# An antibody Fv against a Bathyarchaeota glutaredoxin domain

A phenylalanine in a loop stands out at this site, lying between a partly hydrophobic helix and a stretch rich in acidic residues. The target is a glutaredoxin domain-containing protein from Candidatus Bathyarchaeota, possibly just one domain of it. Every structure and effect on binding described here is computed, not measured.

Target sequence: MKSGPRVYTLPDCPLCDSLKGWLRARGIEFEERPFDTEAQLDLIMRNVFGNPPVLEAESRVAPSEELFPGEVLDEERVMEVLRAEEA

Starting Fv: VH: EVQLVQSGGGLVQPGRSLRLSCTASGFTFSDSKMSWVRQAPGKGLEWVGFIRHKRARYTTEYAASVKGRFTISRDDSKSIAYLQMNSLKTEDTAVYYCTRIGGPESYWGQGTLVTVSS VL: DVVMTQSPLSLPVTPGEPASISCRSSQSLLYNNGMNRLDWYLQKPGQSPQLLIYLASYRASGVPDRFSGSGSGTDFTLKISRVEAEDVGVYYCMQNFYGKISTFGPGTKVDIK

Folding the sequences together gives this model.
């Protein structure tokens, strides 16, 4: 049964590091996946147009533009994505 | 069927203001980044700016040529995107398109002519 | 800002023959996940633009397979394998990094000889 949150990242990605650090500081486990060509195409076909980091839980997905509006972490948005995981 | 229906153009004098409207239907407007692109008569396409959706906190970006003079906004309850154009210059004369671009499909309005002339 | 150029700016074509349009960017459009952030649009006479190709090489919905995109980094090509009369119009390349300003090329006008 695969149900944990996933974080799509790339090397040399400060916002990716910031999100992972924030999650780890709160004891939130996640699977890290590369934001490779297959991941980008899959997300585009699901109408997710944005840049890493991308947070996914269940069927909810948020790219960096939602997680870091103005390059500042939106903790409420992060928790919205994660909360539907527990419901 | 996806539609972007535009209104609000016309002839105005330099220094004046206009507000363009773009009413969307046939797709989830509240989840979409909405963009404006303009085309001066006989010229190519020029990106003007965009406004992101609510989950991205309605953040905006503008081309340098219009930044500080144009403001993009939206009303998700009515599915309308707006372009407020202030301090208009003759070089702002163009057909203005509202559009949703960035995915495997693009949606474009019919275009609205704005003429800035004395 | 990323400057986009296209060649040729005017391309007379004969129906049934292939056509090729080049686009060049002042900066690499290759994202570090291997995808090129370059789109192609067609504006037919009297119409709004329509998307043909996204991410350099993927055809948009409903676009005939005679259209193909290729290239990487700073050099990109749109090819039409067999031109049809309905393909006349102005073709634009556009760089698109999703969250930043976008830039169109100057356009290539394709017309029947």

Numbering runs sequentially along each chain, without an antibody numbering scheme. Binder residues carry VH or VL, and all others belong to the target. That phenylalanine is F49, the helix holds T37, Q40, L41 and I44, and the acidic stretch runs from E65 to E76. Each trial makes one replacement in the parent sequence, the best design up to that point.

## VH G103Y

VH G103, in CDR-H3, has no side chain and only grazes F49. With tyrosine here the design ranks better, and VH Y103 is carried forward. The ring packs against I44 and F49, taking over from VH P104. A broad aromatic side chain probably covers this hydrophobic pair more effectively than the neighboring proline does.

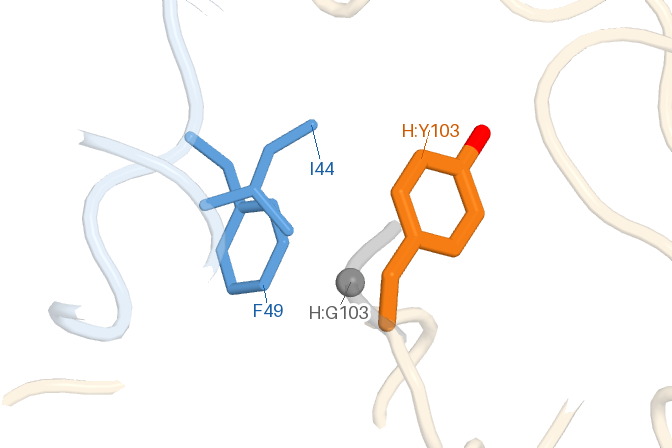
VH G103Y beside I44 and F49, with the old residue gray, the new one orange and target residues blue. In every panel, a dashed line is a polar contact in that particular model; the text goes by what most predictions agree on, which may be fewer bonds.

## VL Y31F

VL Y31, in CDR-L1, rests against L10, F35 and P52, and phenylalanine removes only its hydroxyl. The ranking is essentially unchanged, so tyrosine stays. The new ring keeps the same partners, suggesting that this nonpolar patch has little use for the hydroxyl.

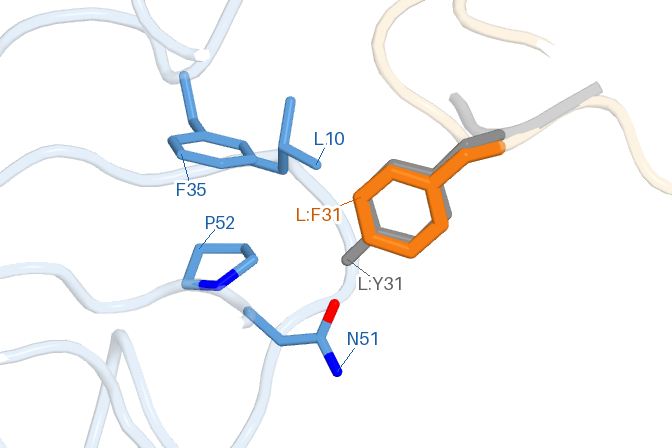
VL Y31F with L10, F35, N51 and P52.

## VL R37Y

This trial puts tyrosine in place of VL R37, a CDR-L1 residue that hydrogen bonds to N51. The calculation strongly disfavors it. Tyrosine bonds to Q40 instead, while VL N33 loses its own bond to Q40 and VL Y31 leaves F35 and P52. Other contacts form, but they apparently cannot make up for the lost N51 bond and the disturbed loop packing.

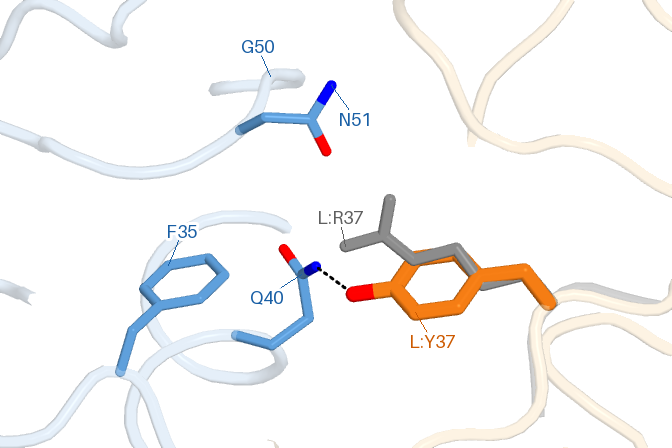
VL R37Y with F35, Q40, G50 and N51.

## VH R55K

In CDR-H2, VH R55 forms a salt bridge with E66 and also lies against the like-charged R77. Lysine keeps the positive charge, yet ranks far worse. The variant has no reliable predicted pose, so its contacts cannot be read. Arginine's flat guanidinium group may matter because it can both pair with a carboxylate and stack against another arginine.

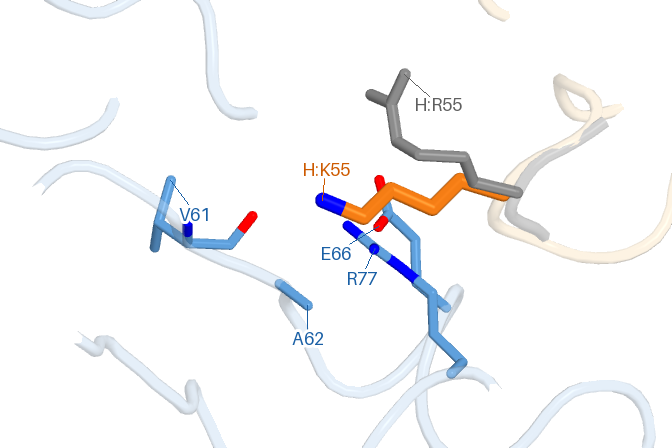
VH R55K, overlaid on the parent's pose, with V61, A62, E66 and R77.

## VL F97Q

VL F97, in CDR-L3, hydrogen bonds to N51 through its backbone. Glutamine ranks about level with it and is not adopted. The backbone bond survives, which probably explains the tolerance for such a different side chain. Elsewhere, VL Y54 gains contact with M45 and VL Y98 loses its bond to Q40.

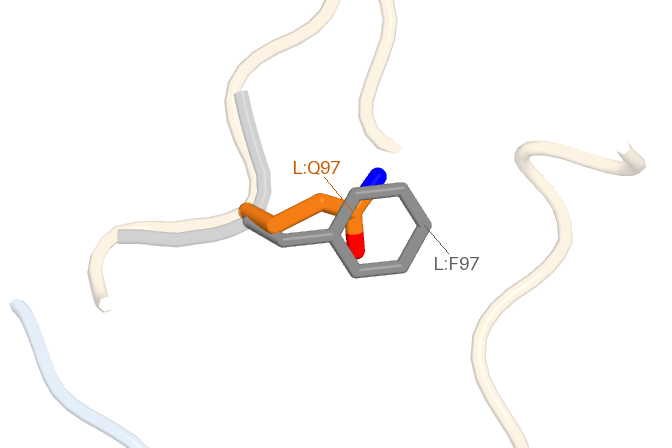
VL F97Q, with no target residue near enough to be drawn.

## VH R57L

VH R57 reaches from CDR-H2 across P69 to form salt bridges with D74 and E76. Replacing it with leucine is heavily disfavored. Leucine still packs on P69, but both salt bridges disappear and VH R55 shifts near the positive R60. Hydrophobic contact alone seems a poor substitute for charge pairing here.

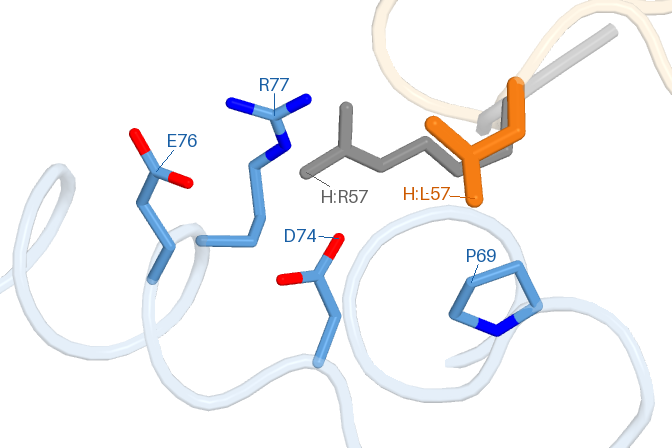
VH R57L with P69, D74, E76 and R77.

## VL Y31E

Glutamate is tried at VL Y31, whose ring lies on L10, F35 and P52. The design ranks far worse. Glutamate makes no consistent contact with the target, and the bond from VL Y98 to Q40 is lost. A carboxylate is costly to remove from water, and this nonpolar patch likely offers nothing in return.

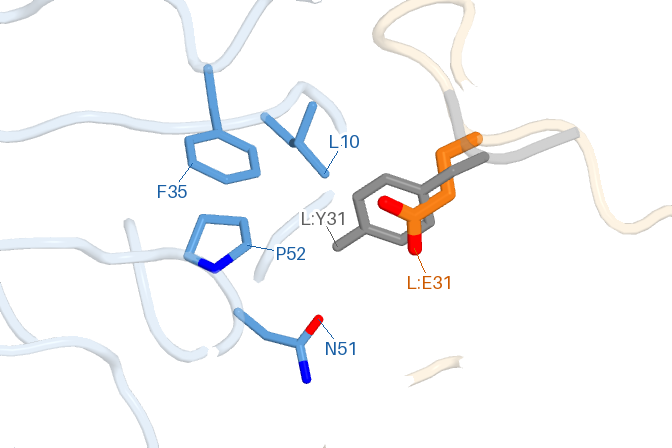
VL Y31E with L10, F35, N51 and P52.

## VH T59A

VH T59, in CDR-H2, touches P69 in the parent sequence. Trimming it to alanine is strongly disfavored by the calculation. The complex cannot be modelled with confidence, and one modest contact does not readily explain so large an effect. Threonine might also help hold the loop in shape.

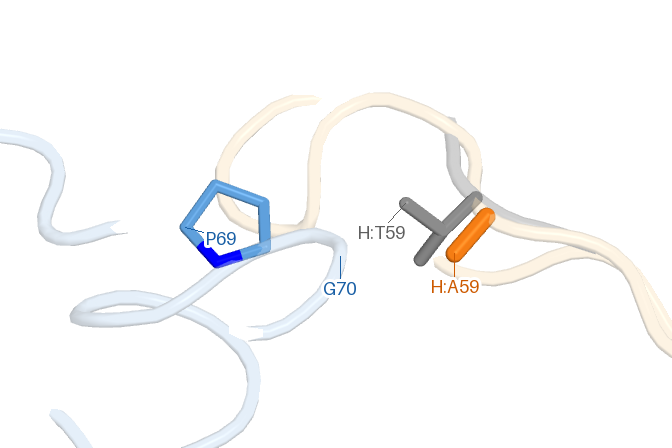
VH T59A, overlaid on the parent's pose, with P69 and G70.

## VH A56R

The small VH A56, also in CDR-H2, sits against E66. Arginine in its place ranks much worse. No dependable pose emerges, so the reason is uncertain. Although its charge complements E66, arginine may be too large for a spot already flanked by VH H53 and VH R55.

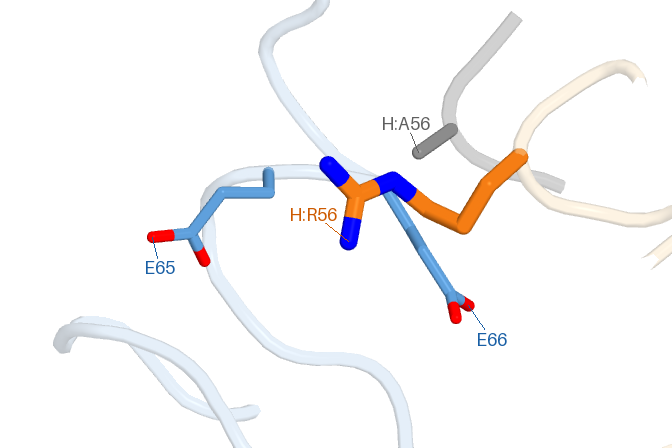
VH A56R with E65 and E66.

## VL N32S

VL N32 packs on L10 from CDR-L1. Shortening it to serine makes little difference to the ranking, and asparagine remains. Serine only brushes L10, so close packing from this position appears dispensable.

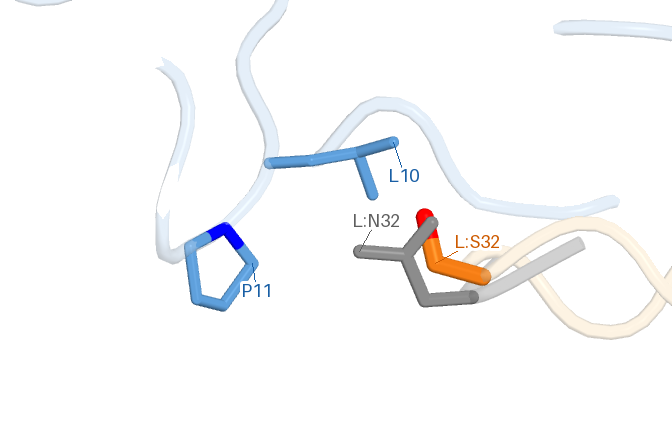
VL N32S with L10 and P11.

## VL L55Y

VL L55, in CDR-L2, makes light contact with Q40, L41 and I44. Tyrosine here is sharply disfavored. The prediction settles on no trustworthy pose. One possibility is that the gap facing the helix accommodates leucine but not a longer, rigid ring.

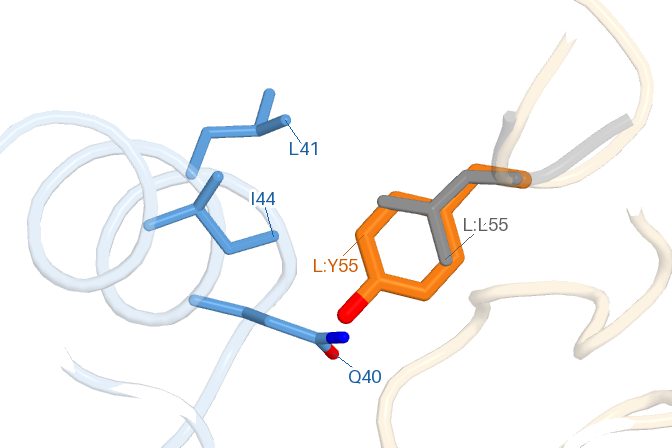
VL L55Y, overlaid on the parent's pose, with Q40, L41 and I44.

## VL G34L

VL G34, in CDR-L1, just reaches T37. With leucine, the design ranks worse. The new side chain packs on F35 and D36, but VL Y31 loses F35 and VL N33 loses both L10 and F35. The added bulk seems to displace its neighbors, and the loop may need backbone angles that glycine adopts most easily.

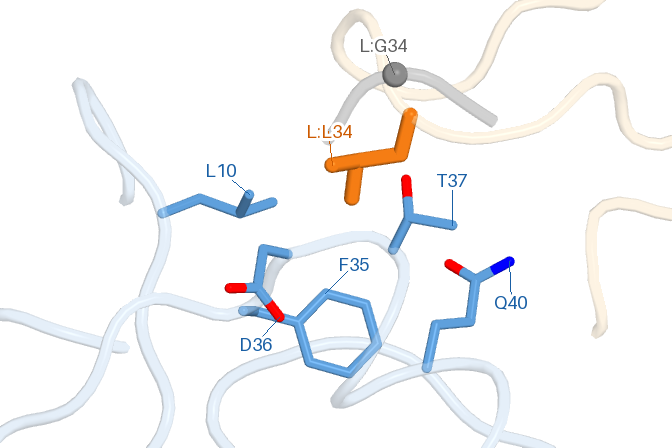
VL G34L with L10, F35, D36, T37 and Q40.

## VL Y58F

VL Y58, in CDR-L2, lies against L41. Phenylalanine is neither favored nor disfavored, leaving the parent sequence as it is. The contact with L41 persists, so it presumably depends on the ring and not the hydroxyl.

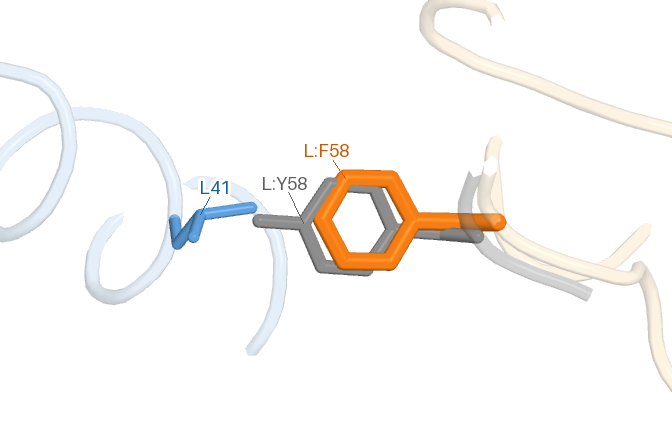
VL Y58F with L41.

## VL Y98R

VL Y98, in CDR-L3, hydrogen bonds to Q40 and packs on G50. The calculation favors arginine, and VL R98 joins VH Y103 in the parent sequence. Its backbone takes over the bond to N51 from VL F97, while VL K100 gains a salt bridge with E71 and VL Y31 loses contact with F35. The arginine forms no salt bridge of its own. The benefit may come from a repositioned loop, perhaps helped by extra positive charge near an acidic surface.

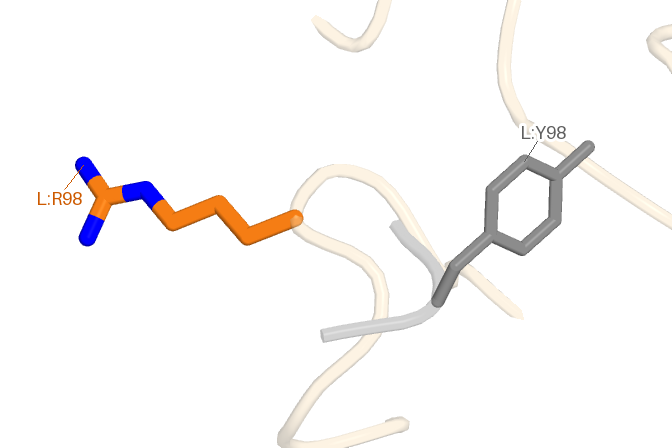
VL Y98R, with the previous binder overlaid on the new pose and no target residue near enough to be drawn.

## VL N32M

In the new parent sequence, VL N32 packs on L10 and hydrogen bonds to the backbone of P11. Methionine ranks about the same and is not kept. It trades the bond for packing on P11 and retains L10, while VL Y31 regains F35 and VL N33 loses L10. Together with the serine result, this suggests a permissive position.

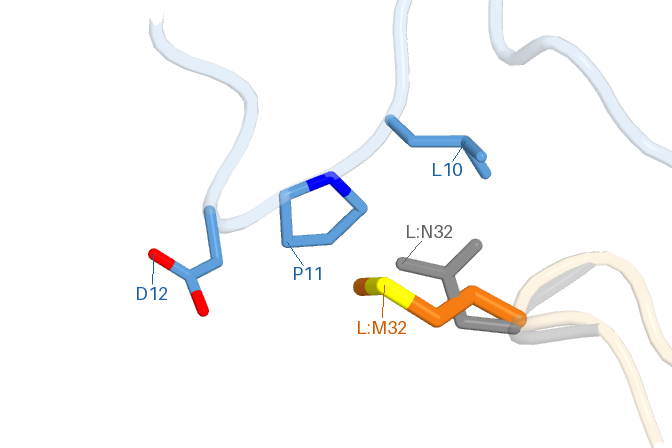
VL N32M with L10, P11 and D12.

## VH Y103L

Leucine replaces VH Y103, the CDR-H3 ring covering I44 and F49. The result ranks far worse. Leucine keeps F49 but shifts toward N47 and V48, leaving I44 to VH P104, and VL N32 loses its bond to P11. As with glycine, this position no longer spans I44 and F49, which may be what tyrosine contributes. New contacts elsewhere do not appear to compensate.

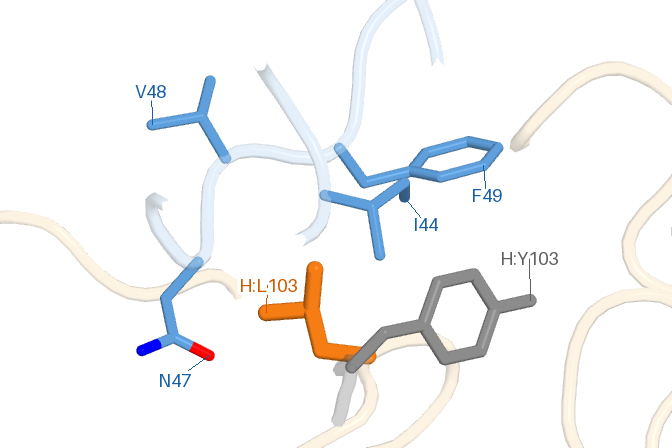
VH Y103L with I44, N47, V48 and F49.

## VL G34V

Valine is tried at VL G34, which still only skims T37. The calculation disfavors it by a wide margin. Valine packs on D36 and T37, but VL N33 again loses L10 and F35, and the bond from VL N32 to P11 breaks. Both replacements here cost the neighbors their contacts, pointing to a loop that relies on glycine's small size or flexibility.

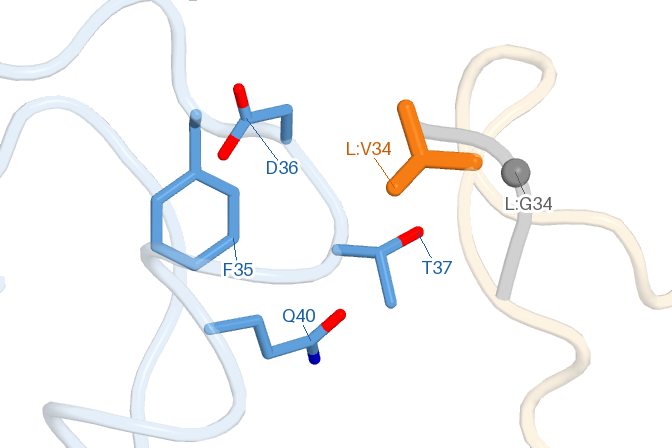
VL G34V with F35, D36, T37 and Q40.

## VL Y31V

VL Y31, now packed on L10 and P52, is changed to valine. This design ranks much worse than the parent sequence. Valine scarcely reaches L10 and misses P52, though VL N33 and VL M35 each gain contact. Since phenylalanine is tolerated and glutamate is not, an aromatic ring's reach and nonpolar face probably both matter.

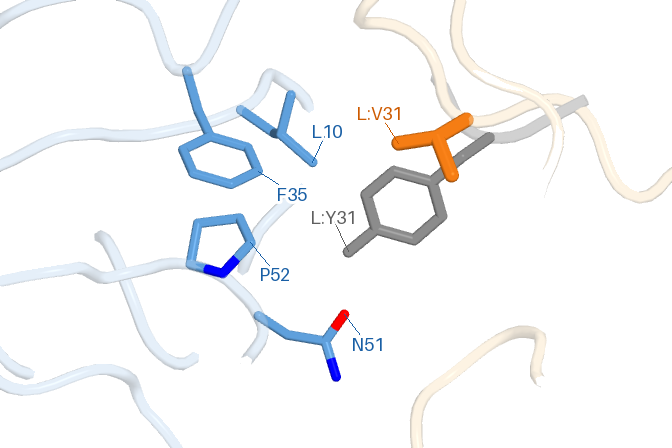
VL Y31V with L10, F35, N51 and P52.

## The final design

The best design combines VH G103Y and VL Y98R. It ranks better than the starting Fv, and its interface is predicted with confidence.

Final Fv: VH: EVQLVQSGGGLVQPGRSLRLSCTASGFTFSDSKMSWVRQAPGKGLEWVGFIRHKRARYTTEYAASVKGRFTISRDDSKSIAYLQMNSLKTEDTAVYYCTRIGYPESYWGQGTLVTVSS VL: DVVMTQSPLSLPVTPGEPASISCRSSQSLLYNNGMNRLDWYLQKPGQSPQLLIYLASYRASGVPDRFSGSGSGTDFTLKISRVEAEDVGVYYCMQNFRGKISTFGPGTKVDIK

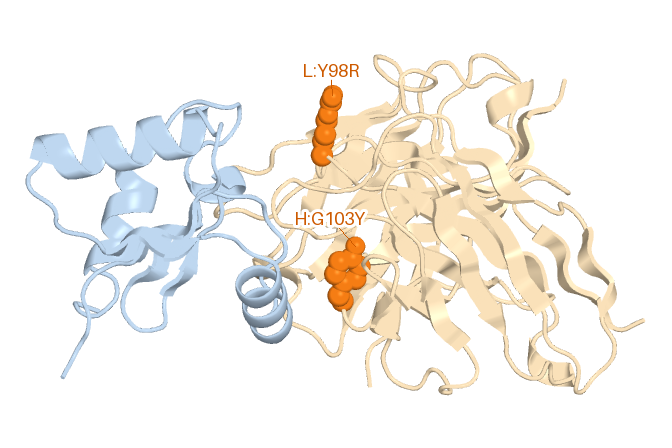
The final complex, with the target pale blue, the binder pale orange and the side chains that differ from the start as orange spheres.

## What this target wants from a binder

The predictions favor aromatic rings on the hydrophobic patches: tyrosine at VH 103 across I44 and F49, and tyrosine or phenylalanine at VL 31 against L10 and P52. Either ring also serves at VL 58 beside L41.

Along the acidic stretch, they favor arginine at VH 55 for E66 and at VH 57 for D74 and E76. Arginine is also preferred at VL 37, which bonds to N51, and at VL 98, where its benefit may be indirect. VL 32 and VL 97 tolerate the side chains tried.

The calculation disfavors added bulk at VH A56, VL G34 and VL L55, as well as trimming VH T59 to alanine. It also argues against exchanging the rings at VH 103 and VL 31 for the smaller side chains tried, or treating lysine as equivalent to arginine at VH 55. Near CDR-L1 especially, new contacts are not favored when they cost neighboring residues their packing.